Side-chain choices for a nanobody against a plasmid maintenance system killer protein

This site on a bacterial plasmid maintenance system killer protein posed a mixed chemical problem. Leucines and isoleucines lay among acidic and basic side chains, so a binder had to cover greasy surface without stranding the nearby charges away from water. All structures and binding outcomes here came from prediction, and none was measured.

Target sequence: MNIYTEDEALIELLEEGCTNDKRYKKLPKDVIKGYIKAYNHLRAATRIEDLFRVGSLHYERLKGNLKDLESVRCTGRWRLIFKSSAIDGSLIITEIELIEISNHYGD

Starting nanobody (VHH): QVQLVETGGGLVQPGGSLRLSCTASGFTIRRYHMHWVRQAPGKGLEWLSSILWNSRTTSYADSVKGRFTISRDNAKNTLYLQMNSLQPDDTAVYFCARSLGVFFLTDVDYWGQGTQVTVSS

Structure prediction before any mutation:
């Protein structure tokens, strides 16, 4: 299973623990730690059900115009928004694309 | 100064097509989700379509699905809306918008001035 993103800021947060990107440069440190922890849970997952089993993640699929997106909890209201891909006709995850970290989830 | 400028509106007959462009200046659209919204006369805003910063993830309102296609060209700093099979009830001012987050109404921080599309015989 492959996790990727083209968002350099999300990569910098994983590798450096900080970024100068205006979206995330003021993130509280506990949110950054929560993001890294959520990322490691995603890396360990093989199937969609594995995400449901980690209760602290609060895995959800988004609804409406966002129905192709998914979220897991970093901390508090902060969530990691991503998109998973699976083998045709199965729930086995092959790829995860990281999209953003958001505090507006549930709106 | 941040600007979003829509072009390509005009008068078109029912069944016709138009392509709207939204050119950004003062920022690069590369990291933004981009949206098309319209406002028909005497009506509220209607979200039509979004395309995420990755240029691959798109979504459409049911009212336009299959007829409208959103796309973006980050190198030209431009968002597009291809509109086909236009009908009189597509008559509206069309706006583009940017957001840093996926939650459309909450996360939009800048709107264009809009371009008029009129569909009539």
């Amino acid at each position: 299973m492959n996790i990727y993103t083209e968002d350099e800021a999300l990569i910098e947060l994983l590798e450096e623990g900080c970024t100068n990107d205006k979206r995330y440069k003021k993130l509280p440190k506990d949110v950054i730690k929560g993001y890294i922890k959520a990322y490691n849970h995603l890396r360990a997952a093989t199937r969609i059900e594995d995400l449901f089993r980690v209760g602290s993640l609060h895995y959800e699929r988004l609804k409406g115009n966002l129905k192709d997106l998914e979220s897991v909890r970093c901390t508090g209201r902060w969530r990691l928004i991503f998109k998973s891909s699976a083998i045709d006709g199965s729930l086995i995850i092959t790829e995860i694309e990281l999209i953003e970290i958001s505090n507006h989830y549930g709106d | 100064q941040v600007q979003l400028v829509e072009t390509g509106g005009g008068l078109v007959q029912p069944g016709g097509s138009l392509r709207l462009s939204c050119t950004a200046s003062g920022f690069t659209i590369r990291r933004y989700h981009m949206h098309w919204v319209r406002q028909a006369p005497g009506k509220g805003l209607e979200w039509l379509s979004s395309i995420l910063w990755n240029s691959r993830t798109t979504s459409y309102a049911d009212s336009v699905k299959g007829r409208f296609t959103i796309s973006r060209d980050n190198a030209k700093n431009t968002l597009y809306l291809q509109m086909n099979s236009l009908q009189p009830d597509d008559t509206a001012v069309y706006f583009c918008a940017r957001s840093l987050g996926v939650f459309f109404l909450t996360d939009v921080d800048y709107w264009g001035q809009g371009t008029q599309v009129t569909v009539s015989s």

Numbering runs sequentially along each chain and follows no antibody scheme. Every replacement was in the binder, and each candidate was built on the running best, initially the starting nanobody.

Candidate 1. Swapped into CDR2, N54Y was predicted to impair binding severely. Binder N54 had hydrogen-bonded to target E97, on a strand, whereas the tyrosine variant could not be placed reliably on the target. A large aromatic ring may have been too much for a space that held a short polar side chain. The starting design remained the running best.

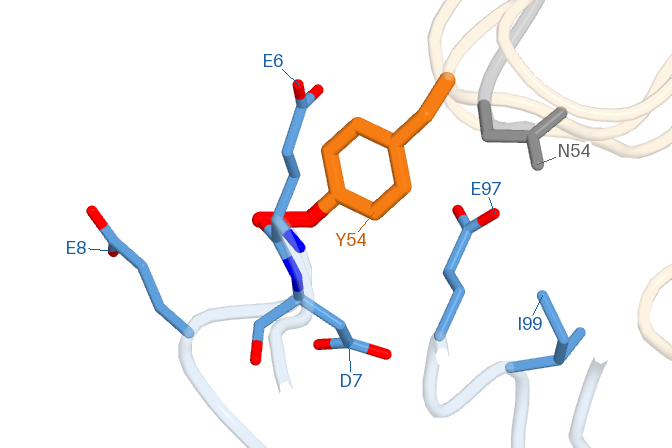
N54Y near target E6, E97 and I99, with the old side chain in gray, the new one in orange and target residues in blue. In every panel, a dashed line is a polar contact in that particular model; some don't hold up in repeat predictions, and the text doesn't count them.

Candidate 2. The CDR3 variant V102E/F103S had far lower predicted affinity than the running best. Binder V102 had rested against target L66, L69 and E100, with a backbone hydrogen bond to E100, while binder F103 had covered target L62, L66, H104 and Y105. No dependable complex emerged. Adding a carboxylate and removing a ring probably spoiled this largely hydrophobic contact, though neither replacement could be blamed alone. Both were dropped.

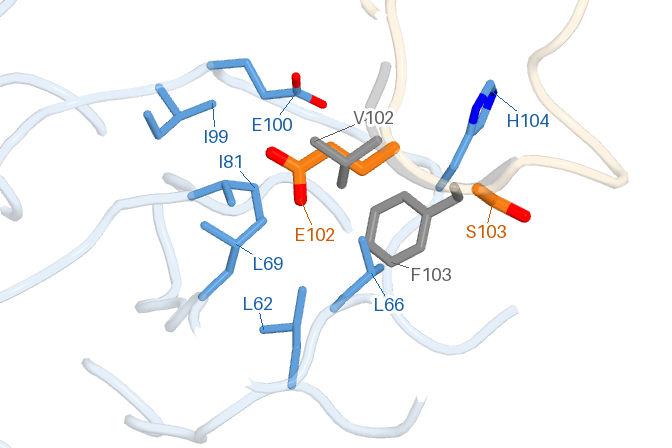
V102E/F103S overlaid on the earlier pose, with target L62, L66, L69, E100 and H104.

Candidate 3. With V102K alone, the binder was modelled to bind much more weakly, and valine stayed. Lysine might have seemed a good partner for target E100, but the variant had no convincing docked arrangement. Valine had also touched two target leucines, which suggested that the position needed a compact, nonpolar side chain more than a complementary charge.

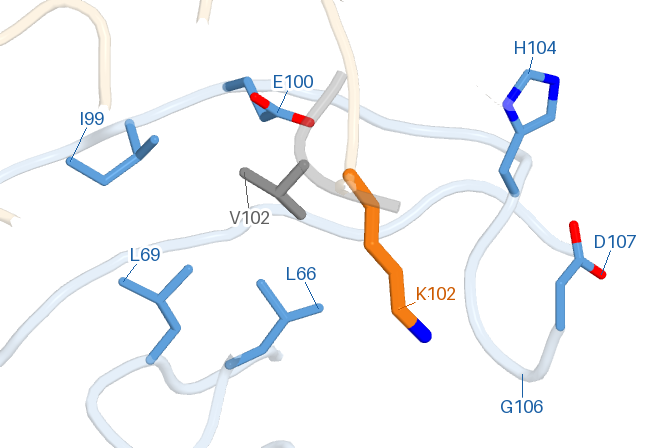
V102K overlaid on the earlier pose, with target L66, L69, I99 and E100.

Candidate 4. Given F103Y in CDR3, the model expected improved binding. The ring kept target L62 and H104 but gave up L66 and Y105. Meanwhile, binder S50 and L52 picked up target L66, binder V102 reached target L62, and binder L100 drew back from target R23. Tyrosine preserves aromatic packing while adding a polar tip, which may have seated the neighboring residues better on the leucines. F103Y was carried forward.

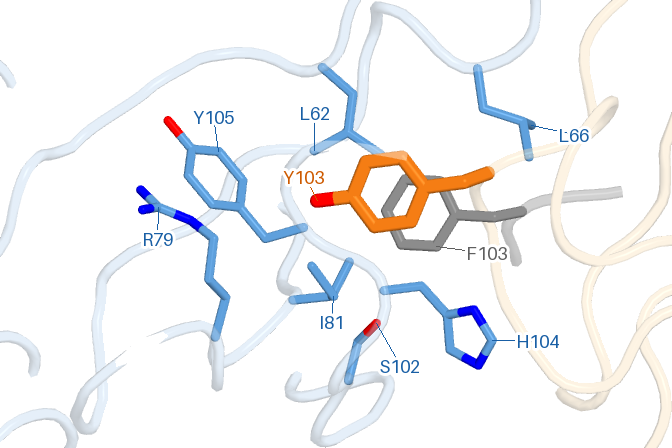
F103Y among target L62, L66, H104 and Y105.

Candidate 5. S59R/F104L likely made the nanobody a far looser binder. Both original residues had engaged target N65 in a loop: binder S59 in CDR2 hydrogen-bonded to its backbone, and binder F104 in CDR3 lay against it. The variant gave no trustworthy structure to inspect. Crowding by the long arginine, loss of the flat ring, or both could have been responsible, and the pair was discarded.

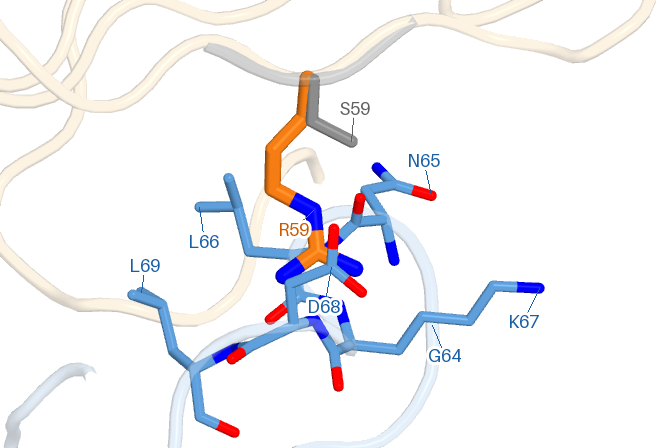
S59R overlaid on the earlier pose, beside target N65, L66 and K67.

Candidate 6. For N54D in CDR2, predicted binding improved. The hydrogen bond to target E97 gave way to simple packing, with two negative charges now close together. Contacts from binder S50 to target L66 and from binder T106 to target D107 also disappeared. Aspartate is about the size of asparagine, but these contacts did not explain the gain. N54D joined F103Y in the running best.

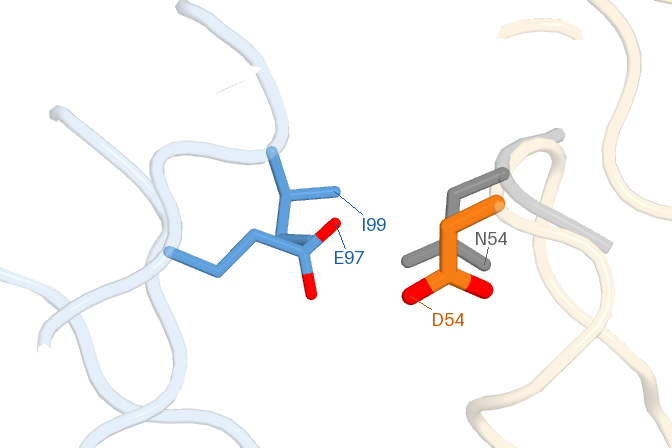
N54D beside target E97 and I99.

Candidate 7. Introducing S59N in CDR2 sharply reduced computed binding, so serine was retained. Asparagine still hydrogen-bonded to the backbone of target N65 and also pressed against N65 and K67. Elsewhere, binder Y103 gained target L66, but binder R31 lost its salt bridge to target D7, and binder L52 and V102 lost target L66 and I81, respectively. Even a modestly larger side chain here may have shifted the rest of the interface.

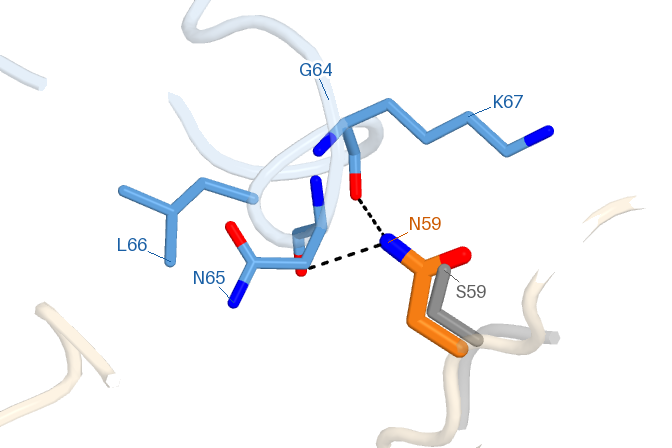
S59N next to target G64, N65, L66 and K67.

Candidate 8. The reversion Y103F had lower predicted affinity than the running best. Phenylalanine recovered target L66 and Y105, and binder T57 gained a hydrogen bond to target K83. However, binder L52, V102 and F104 lost their respective contacts with target L66, I81 and N65. As in candidate 4, tyrosine seemed to suit its neighbors' packing better, and it was kept.

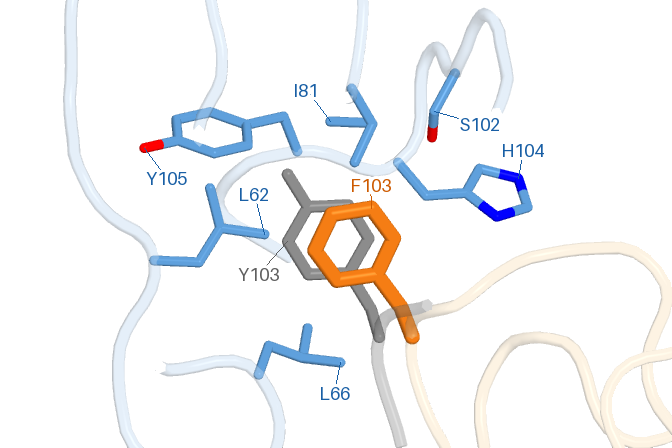
Y103F among target L62, L66, I81, H104 and Y105.

Candidate 9. Carrying R31K/L105E, the binder was predicted to bind about as strongly as the running best. In CDR1, binder position 31 traded a salt bridge with target D7 for one with target D21, remaining near the positive target R23. Binder position 105 in CDR3 made no consistent contact before or after, and some packing around the target leucines rearranged. Exchanging one acidic partner for another may have been an even trade. The pair was not adopted.

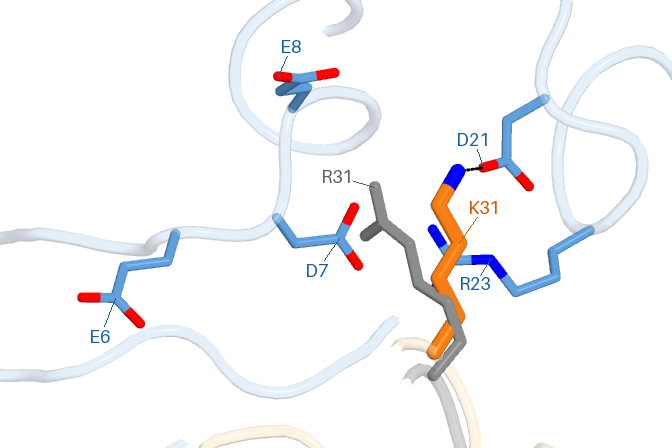
R31K with target D7, D21 and R23.

Candidate 10. With H33Y/D54N, the model expected greatly diminished binding. Binder H33 in CDR1 had hydrogen-bonded to target E100, and binder D54 had sat against target E97. No reliable binding mode was found for the variant. Asparagine at 54 undid an earlier gain but had supported a well-defined complex before, so the bulkier tyrosine was a reasonable suspect, although it was not tested alone. The running best stood.

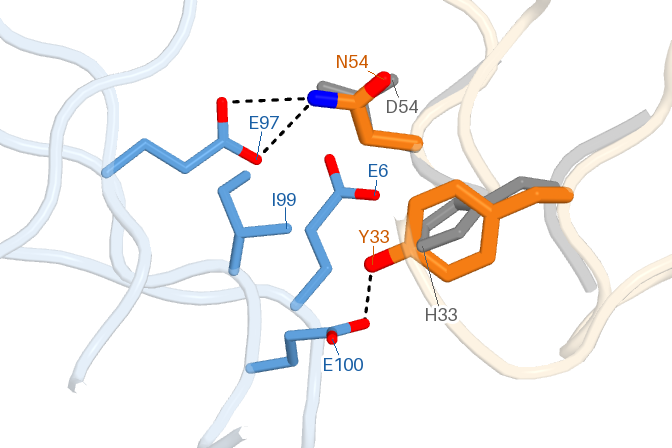
H33Y/D54N with target E6, E97, I99 and E100.

Candidate 11. F104M in CDR3 was predicted to give a looser binder. Phenylalanine had lain against target N65, which methionine only grazed. Binder R30 and R31 gained salt bridges to target E8, while binder V102 lost its packing against target E100. A flexible chain was perhaps a poor substitute for a broad, rigid ring, and the new ion pairs apparently did not compensate. Phenylalanine stayed.

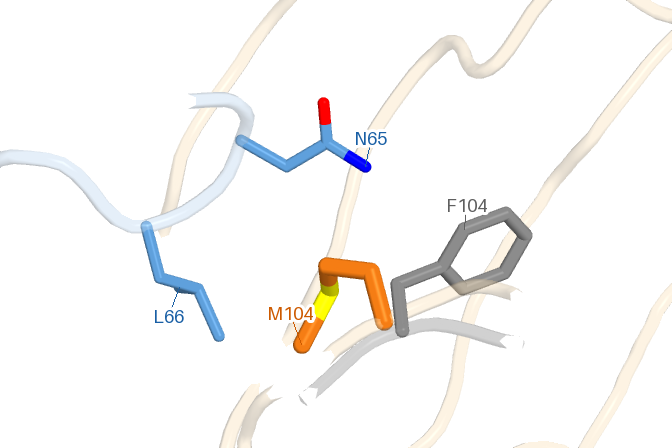
F104M beside target N65 and L66.

Candidate 12. For R56K/Y103T, computed binding deteriorated badly. Binder R56 in CDR2 had formed salt bridges with both target E6 and E97, and binder Y103 had contacted target L62 and H104. The variant's placement was too uncertain to read. Lysine lacks arginine's broad, forked head, and threonine lacks a ring's reach, so either replacement could have hurt. Neither was kept.

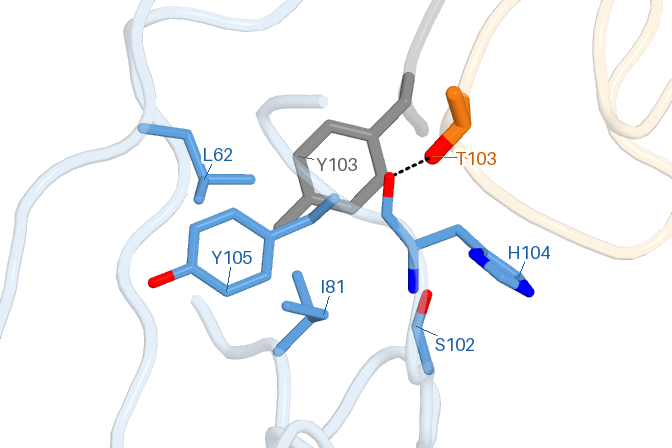
Y103T with target L62, I81, H104 and Y105.

Candidate 13. Added to the running best, R31K/L100Y boosted predicted binding. Binder K31 again paired with target D21 in place of D7. In CDR3, binder L100 had only brushed target R23 and E100, whereas tyrosine settled against target H104. That aromatic contact was a plausible source of the gain, since R31K had been part of a neutral pair in candidate 9, but L100Y was never isolated. Both replacements were carried forward.

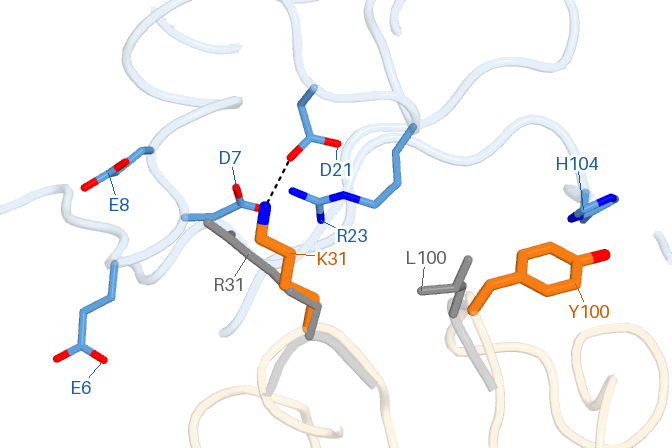
R31K/L100Y with target D7, D21, R23 and H104.

Candidate 14. The double reversion Y100L/Y103F had much lower modelled affinity. Binder position 100 moved from target H104 to R23, and phenylalanine at 103 again added target L66 and Y105. Binder L52 lost target L66, and binder V102 lost target L62 and I81. The drop was larger than for Y103F alone in an earlier background, hinting that both tyrosines contributed. Both remained.

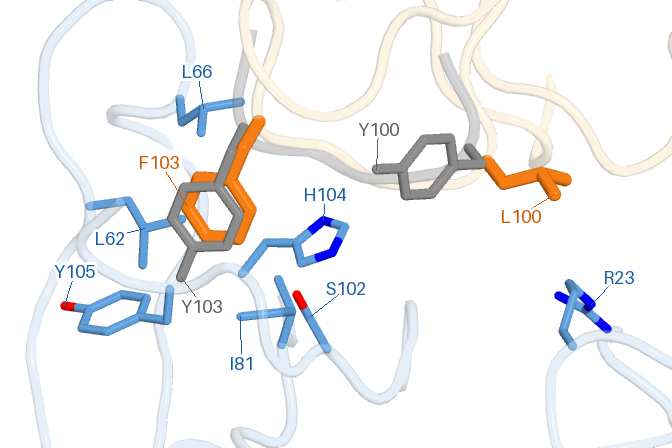
Y100L/Y103F with target R23, L62, L66, H104 and Y105.

Candidate 15. With I29F/L105E, the binder was predicted to bind more strongly than the running best. Neither position, in CDR1 and CDR3 respectively, touched the target consistently before or after. Binder K31 gained packing against target R23, while binder Y100 and D107 lost contacts with target H104, and binder F104 lost target N65. The contacts did not account for the improvement, though an indirect effect on loop shape was possible. The pair was adopted together.

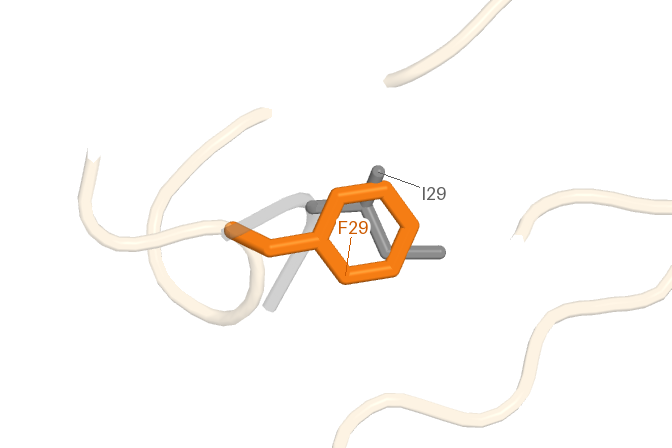
I29F, with no target residue close enough to be drawn.

Candidate 16. Given H33Y/G101R, the model expected far weaker binding. Binder Y33 kept the hydrogen bond to target E100. In CDR3, binder G101 had scarcely met E100, whereas arginine formed a salt bridge with it and hydrogen-bonded to the backbones of target R23 and I101. Other contacts appeared too, but binder K31 lost target R23 and binder L52 lost target L69. Fitting two larger side chains around one glutamate may have cost more in strain and desolvation than the new bonds repaid. The pair was rejected.

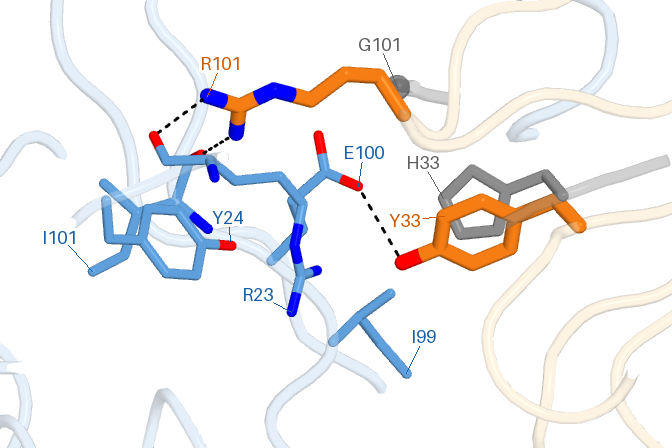
H33Y/G101R with target R23, Y24, E100 and I101.

The overall best was candidate 15, which carried I29F/R31K/N54D/L100Y/F103Y/L105E. Its interface was modelled with confidence, and its predicted binding was far better than that of the starting design.

Final sequence: QVQLVETGGGLVQPGGSLRLSCTASGFTFRKYHMHWVRQAPGKGLEWLSSILWDSRTTSYADSVKGRFTISRDNAKNTLYLQMNSLQPDDTAVYFCARSYGVYFETDVDYWGQGTQVTVSS

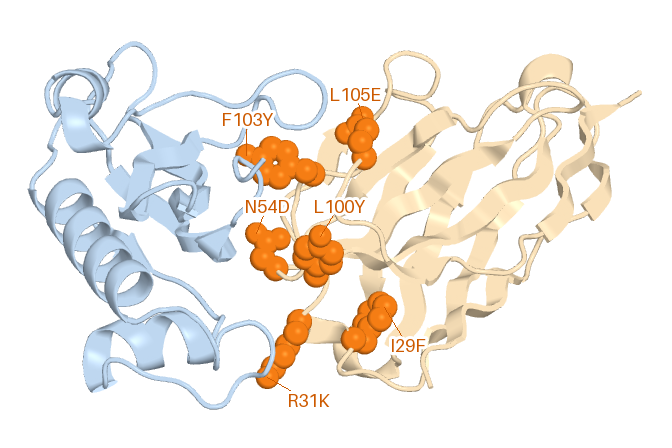
The whole final complex, with the target in pale blue, the binder in pale orange and side chains that differ from the start as orange spheres.

For this target, the predictions favored a CDR3 that covered the leucine patch. That meant a compact, nonpolar binder V102 against target L66 and L69, with its backbone bonded to target E100, and tyrosine in preference to phenylalanine at binder 103, against target L62 and H104. Phenylalanine did better than methionine at binder 104.

Around that core, the favored design had binder H33 bonded to target E100, binder R56 bridging target E6 and E97, and binder W53, never varied, against target E6, D7 and I99. Short polar side chains suited two CDR2 positions: serine at 59 and, despite the neighboring acid, aspartate at 54. Binder K31 with Y100, and F29 with E105, were supported only as pairs.

The predictions argued against charge at binder 102, a bulky ring at 54 and enlargement of 59. Less certainly, because they came in pairs, they also disfavored small polar residues at 103, tyrosine at 33, lysine at 56 and arginine at 101. Extra hydrogen bonds and salt bridges were by themselves a poor guide to better predicted binding.